The target was ribosomal RNA large subunit methyltransferase I from Bacillota.

Target sequence (possibly a single domain): MLDCFTHTGSFALNAAMAGAREVVGVDASQTGVGQAARNARLNHLEDRVTFWCRDVFELLPELEEKKEKFDVVILDPPAFTKSRNSVKNAVKGYREINLRAMKLVKDGGFLATCSCSHFMSSELFAETVHQAARNVHRRLRQVECRTQAPDHPILWEADESYYLKFYIFQVCEEK

Starting minibinder sequence: SRSAEEVRLNLKAARSIAIAMIQRMARRALKDHLDEPEIRGFLAAMDEVLRNGDDEELRRRLRELFAEYDRLMRKFGR

This is the structural model for those sequences.
């Protein structure tokens, strides 16, 4: 399992506690990775979970070059934009990272992917991920989704996680 | 390729991540209310499902947890 943008490692640690065996968490923050490694030791999971201090955008092409494959890949990137004018840049960012991750998912494996940008609708995000899948000749089966409730107003001071959309897809290679 | 057991285990792991994502959302969005009994109860329920849930329990509870998150956001979120 590969947990991209692992922060303090909560997803990687929860996956290991659920029975995942070889979990790697990745974040560019040394402070975050340090805390994640400390949390793994406190939970006696250091034999199942490893953390790397790496830029995810640099790491994923390297793993592809090495032909590395994972049963599950997790994407929880920071918001790419806080402005309406950069929705196109957010679409490009989400498309690229999802495309890279899909190449690392074993046939019939899972991609857990999310966006916390309030300018990125659930529909636009899902379409962006499906476009990435078409570009790399994958088919997606939606397993789970979470969207923002439509009756909630946009709050400028709200935490980015208030706008979190996420999907779990089964990733299948095209025949 | 994969055995049916491997697929089942990977799906269980993927669903446990969905619950952990709700937990992260709640901790961030409701950070000023983390001492409220309803918020602590919600977070504890997620921890229990993550520890003890099988695949079908995770699927069922995921829908319930989404609904409870939305309710708590209406009550405490701004």
């Amino acid at each position: 399992m590969l947990d991209c943008f692992t922060h303090t490692g909560s997803f990687a640690l929860n996956a290991a506690m659920a029975g995942a065996r070889e979990v790697v968490g990745v974040d560019a923050s040394q402070t975050g990775v340090g805390q994640a490694a400390r949390n793994a030791r406190l939970n006696h999971l250091e034999d199942r979970v490893t953390f790397w201090c790496r830029d995810v955008f640099e790491l994923l092409p390297e793993l592809e070059e090495k032909k590395e494959k994972f049963d599950v890949v997790i994407l929880d990137p920071p918001a790419f934009t806080k402005s309406r004018n950069s929705v196109k840049n957010a679409v490009k960012g989400y498309r690229e990272i999802n495309l890279r991750a899909m190449k690392l998912v074993k046939d019939g494996g899972f991609l857990a992917t999310c966006s916390c940008s309030h300018f990125m609708s659930s529909e636009l995000f899902a379409e962006t991920v499906h476009q990435a899948a078409r570009n790399v000749h994958r088919r997606l089966r939606q397993v789970e989704c979470r969207t923002q409730a439509p009756d909630h107003p946009i709050l400028w001071e709200a935490d980015e996680s208030y706008y979190l959309k996420f999907y779990i897809f089964q990733v299948c290679e095209e025949k | 390729s994969r055995s049916a057991e491997e697929v089942r285990l990977n799906l269980k792991a993927a669903r446990s991540i969905a619950i952990a994502m709700i937990q992260r959302m709640a901790r961030r969005a409701l950070k000023d209310h983390l001492d409220e009994p309803e918020i602590r109860g919600f977070l504890a329920a997620m921890d229990e499902v993550l520890r003890n849930g099988d695949d079908e329990e995770l699927r069922r509870r995921l829908r319930e947890l989404f609904a409870e998150y939305d309710r708590l956001m209406r009550k405490f979120g701004r």

All structures and binding outcomes described here were computed, and none was measured.

The first mutant, p.Met21Asp, replaced a methionine in binder helix 1 that lay against target Phe11, Cys114 and Phe166. With this mutation applied, predicted binding was reduced, and the starting design was retained. No reliable pose emerged, but a charged carboxylate probably suited this largely nonpolar site poorly.

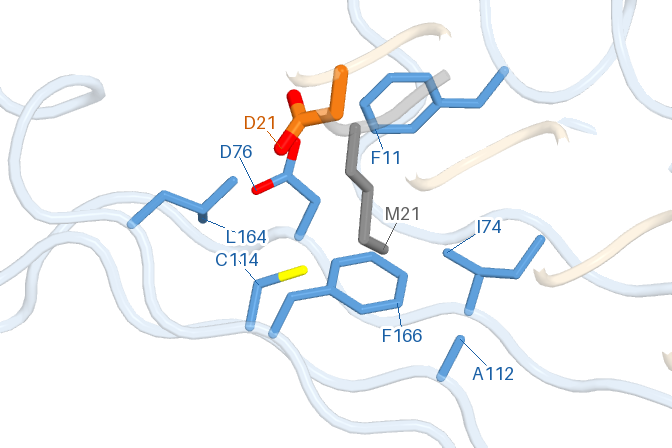
The p.Met21Asp site with target Phe11, Cys114 and Phe166 (old side chain gray, new side chain orange, target residues blue). These views use one predicted model apiece and draw its polar contacts as dashes; the description keeps to bonds found in a majority of the models.

In p.Arg15Tyr, helix 1 gave up a salt bridge to target Glu144. After the mutation, predicted affinity was about the same, and arginine was kept. The tyrosine rested on target Glu144 and Ile168, while binder Leu9 and Lys12 reached target Gly19 and Ala18, respectively, perhaps offsetting the lost charge pair.

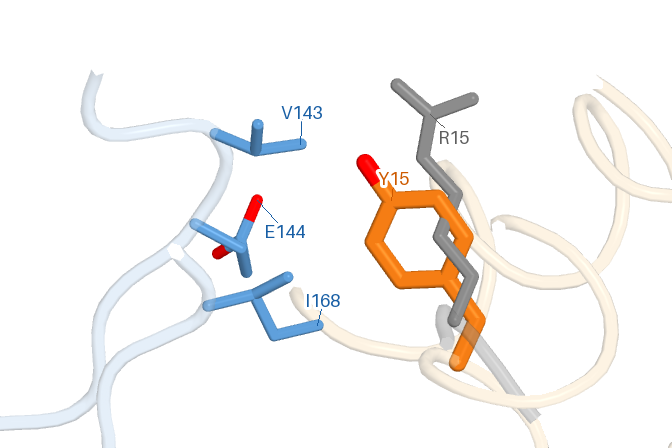
The p.Arg15Tyr site with target Val143, Glu144 and Ile168.

The mutation p.Ala14Glu altered a helix 1 alanine that faced target Ile168. The binder was predicted to hold the target less firmly, so alanine stayed. The complex could not be modelled with confidence; glutamate may have been too large or too polar for this hydrophobic surface.

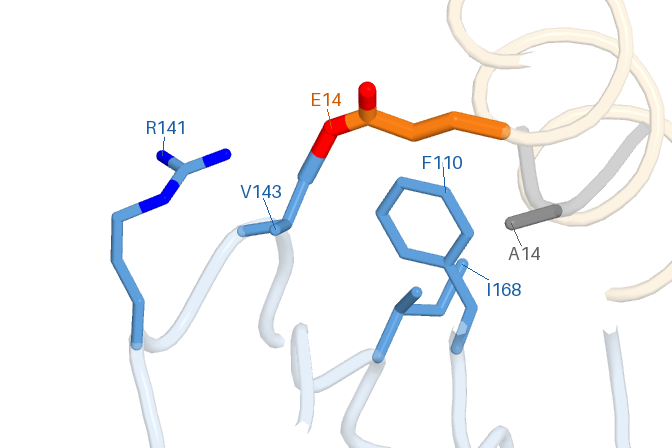
The p.Ala14Glu site with target Phe110, Val143 and Ile168.

The mutant p.Ile22Val + p.Arg28Ala changed two helix 1 residues: Ile22 had no stable partner, and Arg28 touched target Ser161. Recognition of the target was expected to continue essentially unaltered, and neither mutation was kept. Binder Val22 met target Phe166, Ala28 met target Asp159, and Met25 reached target Arg146. The long arginine appeared dispensable, at least in this combination.

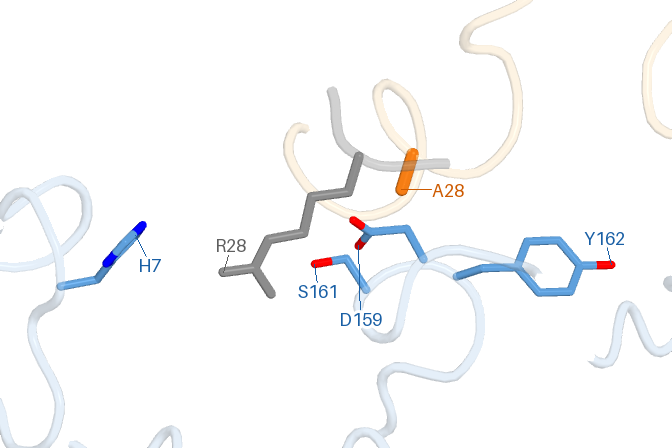
The p.Arg28Ala site with target Asp159 and Ser161.

Next came p.Arg24Trp + p.Leu62Tyr. In helix 1, Arg24 had hydrogen-bonded to target His7, lain against target Phe11 and formed a salt bridge with target Asp76; in helix 3, Leu62 had touched target Glu144. In predicted binding, the advantage went to the best design so far. No dependable pose was obtained, so losing the salt bridge and adding bulky rings both remained possible causes.

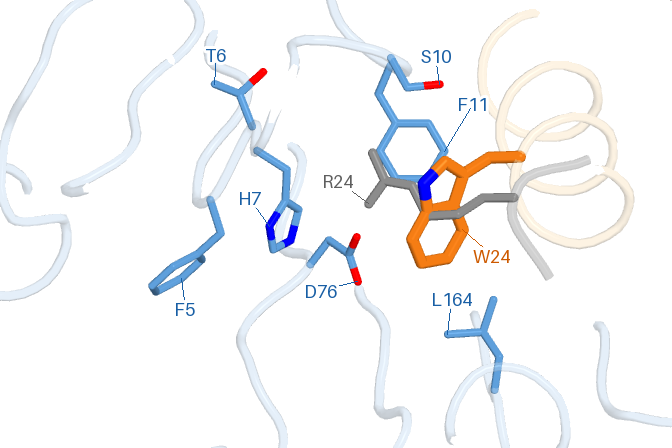
The p.Arg24Trp site with target His7, Phe11 and Asp76.

In p.Leu9Gln + p.Met25Asp, helix 1 lost Leu9, which had no persistent contact, and Met25, which touched target Leu164. Predicted binding went up, and this mutant became the best design so far. Gln9 found no steady partner, Asp25 still touched target Leu164, and binder Ile22 gained contacts with target Arg146 and Phe166. The helix may have settled more favorably, although neither mutation could be credited alone.

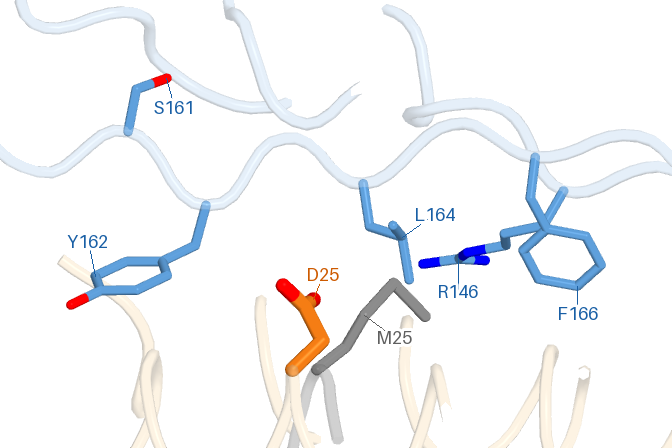
The p.Met25Asp site with target Arg146, Leu164 and Phe166.

The mutation p.Ala13Ile enlarged a helix 1 residue that only grazed target Met1. With it applied, modelled binding was enhanced, and it was carried forward. Isoleucine lay across target Ala15, Ala18 and Ala20. Covering this small nonpolar patch probably outweighed the loss of contacts from binder Met73 and Arg74 to target His152 and Asp151.

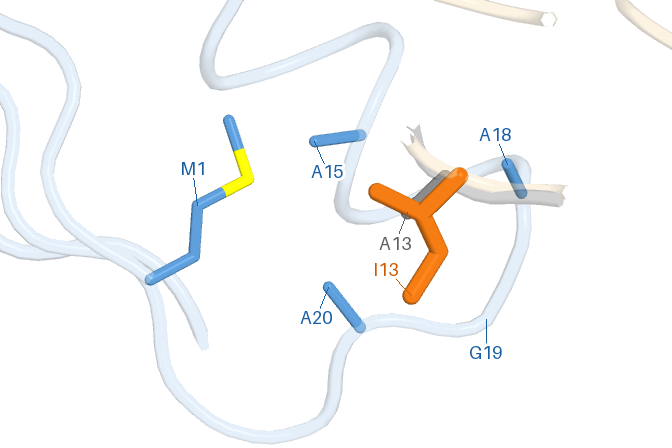
The p.Ala13Ile site with target Ala15, Ala18 and Ala20.

Farther along helix 1, p.Ala29Arg replaced an alanine in marginal contact with target Ser161. After this mutation, computed affinity was about the same, and alanine was retained. Arginine touched target Glu160 and Ser161 and hydrogen-bonded to the Glu160 backbone, while binder Ile22 lost target Arg146. The cost of ordering a flexible side chain may have cancelled any gain.

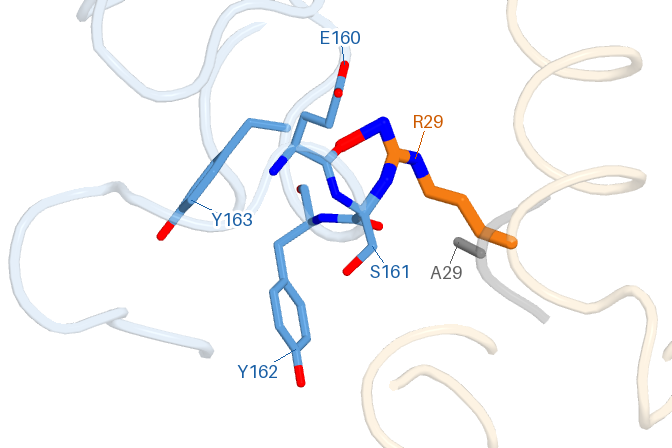
The p.Ala29Arg site with target Glu160 and Ser161.

The mutant p.Ala14Leu + p.Arg24Asn changed the alanine beside target Ile168 and the arginine engaging target Phe11 and Asp76. The modelled binder held the target less firmly, and the pair was dropped. Leu14 reached target Val72, Phe110 and Ile168, but Asn24 only brushed target Ser10 and Phe11, and binder Asn10 and Ile22 lost contacts. The missing salt bridge, crowding by leucine, or both could have been responsible.

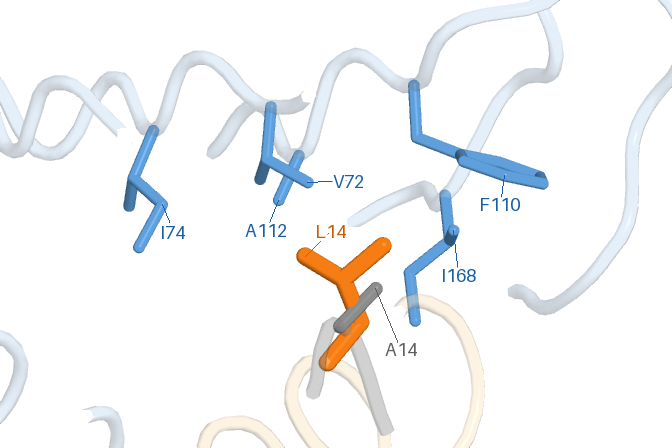
The p.Ala14Leu site with target Val72, Phe110 and Ile168.

In helix 3, p.Phe66Ser removed a ring that rested on target Arg146 and Phe166. Recognition of the target was predicted to improve greatly, making this the best design so far. Ser66 formed hydrogen bonds with target Arg146, including through backbone, and binder Arg15 added packing against target Glu144. A small polar residue probably let the helix fit this target strand more closely.

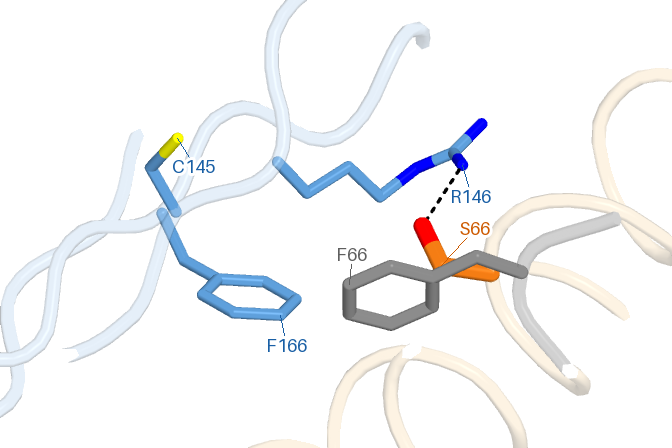
The p.Phe66Ser site with target Cys145, Arg146 and Phe166.

In the binder's N-terminal loop, p.Arg2Met replaced an arginine that paired with target Asp71, hydrogen-bonded to the target Asp107 backbone and lay against the like-charged target Lys106. The predicted result against the best design so far was a tie, so arginine remained. Methionine contacted target Asp71, Lys106, Gly108 and Gly109. New packing and relief of repulsion plausibly balanced the lost polar bonds.

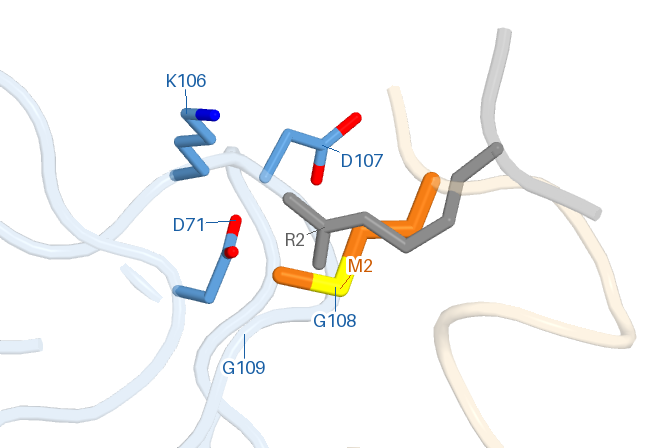
The p.Arg2Met site with target Asp71, Lys106, Gly108 and Gly109.

The mutation p.Asp25Gly removed the helix 1 side chain touching target Leu164. Predicted binding was roughly flat, and aspartate was kept. Glycine scarcely reached target Ser161, while binder Met73 gained target Tyr162. This suggested that the carboxylate itself contributed little.

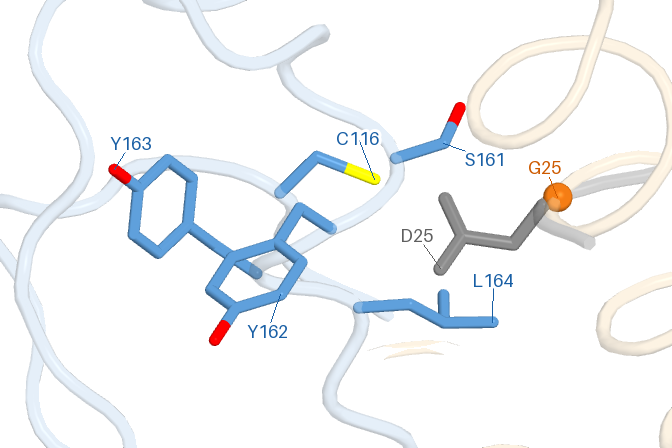
The p.Asp25Gly site with target Ser161, Tyr162 and Leu164.

The mutant p.Arg15Asn + p.Ile17Val shortened two helix 1 residues: Arg15 had paired with target Glu144, and Ile17 had nestled among target Phe11, Asn14, Ala15 and Ile74. With both applied, predicted binding was reduced, and neither was adopted. The binder took a different pose, with Asn15 skimming target Ala18 and Val17 against target Val72 and Ile168. The original side chains may together have held the helix in register.

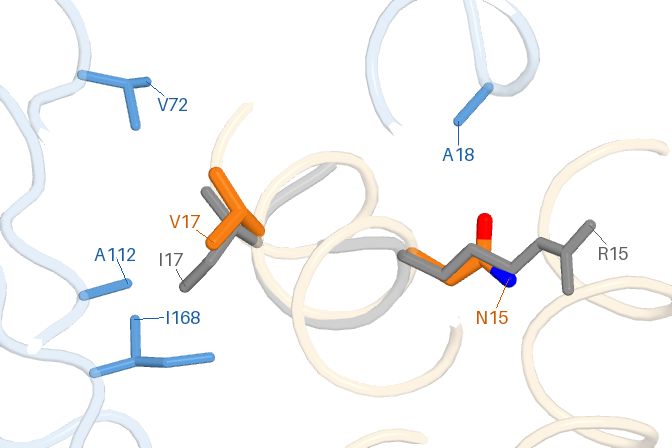
The p.Arg15Asn + p.Ile17Val sites with target Ala18, Val72 and Ile168, the old binder superimposed on the new pose.

In p.Ile17Gln + p.Met21Val, the same isoleucine changed along with the methionine that contacted target Phe11, Cys114 and Phe166. After these mutations, predicted affinity was far lower, and both were discarded. Gln17 touched target Met1, Phe11 and Ile74 and hydrogen-bonded to the Phe11 backbone. Val21 exchanged target Phe166 for Leu164, and binder Ile13 lost target Ala15 and Ala18. The hydrogen bond apparently could not compensate for poorer hydrophobic packing at the center of the interface.

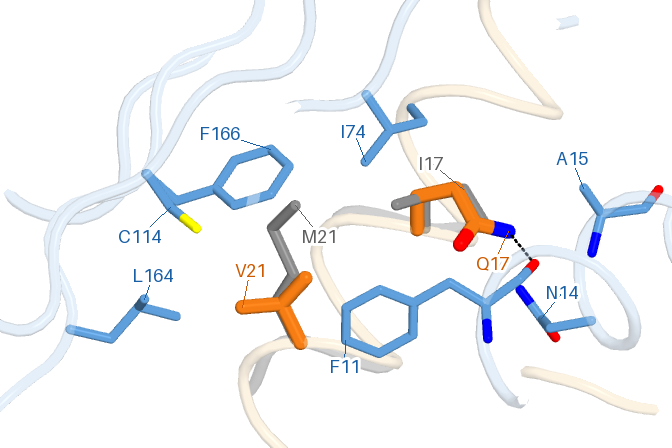
The p.Ile17Gln + p.Met21Val sites with target Phe11, Ile74, Cys114 and Phe166.

The mutation p.Arg74Glu reversed the charge of a helix 3 residue that lightly touched target His152. The binder was predicted to hold the target about as firmly, and arginine stayed. Glutamate made no lasting contact, while binder Ala29 and Met73 engaged target Tyr162. Charge seemed to matter little at this peripheral position.

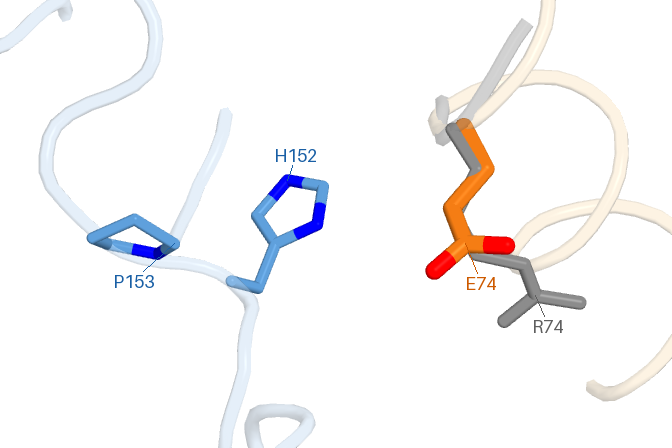
The p.Arg74Glu site with target His152 and Pro153.

The mutant p.Ile22Leu + p.Ser66Ala altered the isoleucine against target Phe166 and the serine hydrogen-bonded to target Arg146. Recognition was expected to deteriorate, so the pair was set aside. Leu22 only grazed target Arg146 and Leu164, and Ala66 kept a faint contact with target Arg146 without hydrogen bonds. Small size alone may have been insufficient at position 66, although looser packing at position 22 could also have explained the result.

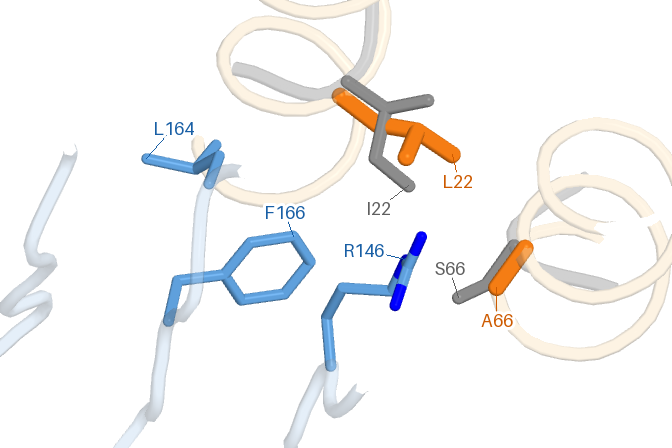
The p.Ile22Leu + p.Ser66Ala sites with target Arg146, Leu164 and Phe166.

In p.Asn10Arg + p.Ile17Phe, helix 1 grew bulkier at Asn10, which touched target Asp71, Val72 and Phe110, and at Ile17, which touched target Phe11, Asn14, Ala15 and Ile74. The predicted advantage lay with the best design so far. Arg10 formed a salt bridge with target Asp71 while binder Arg2 lost its own, and Phe17 traded target Asn14 and Ala15 for Asp76, Ala112 and Cys114. The arginines may have competed for one partner, or the ring may have fitted less well.

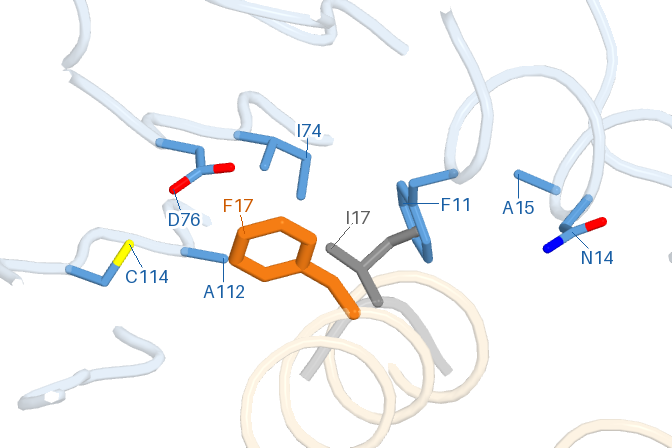
The p.Ile17Phe site with target Phe11, Ile74, Asp76 and Cys114.

The mutant p.Arg2Tyr + p.Leu65Phe replaced the loop arginine beside target Asp71, Lys106 and Asp107, and a helix 3 leucine without a stable target contact. Predicted binding went up, and both mutations were kept. Tyr2 hydrogen-bonded to target Asp71 and lay against target Lys106, Gly108 and Gly109, while binder Asn10 lost target Asp71 and Phe65 found no steady partner. Tyrosine may have preserved a polar bond without charge repulsion, but an indirect effect of Phe65 could not be excluded.

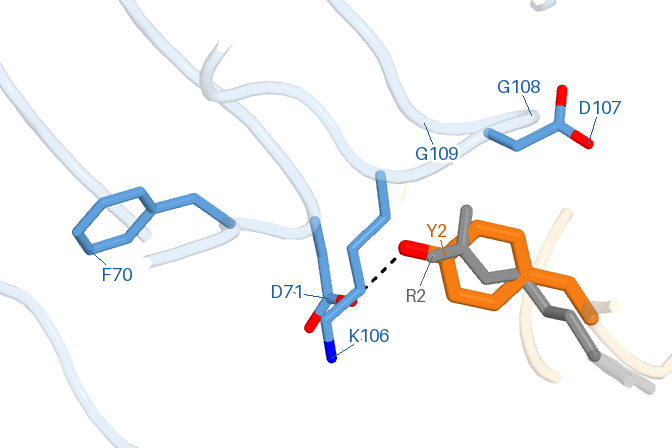
The p.Arg2Tyr site with target Asp71, Lys106, Gly108 and Gly109.

The best design overall carried p.Arg2Tyr + p.Leu9Gln + p.Ala13Ile + p.Met25Asp + p.Leu65Phe + p.Phe66Ser. It was predicted to bind far better than the starting design, with a confidently modelled interface.

Final sequence: SYSAEEVRQNLKIARSIAIAMIQRDARRALKDHLDEPEIRGFLAAMDEVLRNGDDEELRRRLREFSAEYDRLMRKFGR

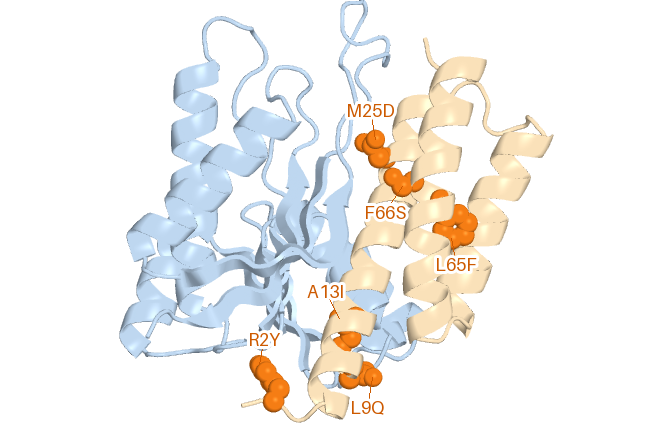
The final complex, with the target pale blue, the binder pale orange and side chains differing from the start as orange spheres.

Taken together, the predictions favored a hydrophobic face on binder helix 1: Ile13 over target Ala15, Ala18 and Ala20, Ile17 and Met21 around target Phe11, Ile22 on target Phe166, and a small Ala14 against target Ile168. Around this face they favored a small hydrogen-bonding serine at binder position 66 beside target Arg146 and, on evidence from paired mutations only, Arg24 opposite target Asp76 and Tyr2, accompanied by Phe65, near target Asp71. Binder positions 25, 28, 29 and 74 appeared tolerant. The predictions disfavored acidic residues at binder positions 14 and 21, as well as every tested pair that replaced Ile17, Arg24 or Ser66.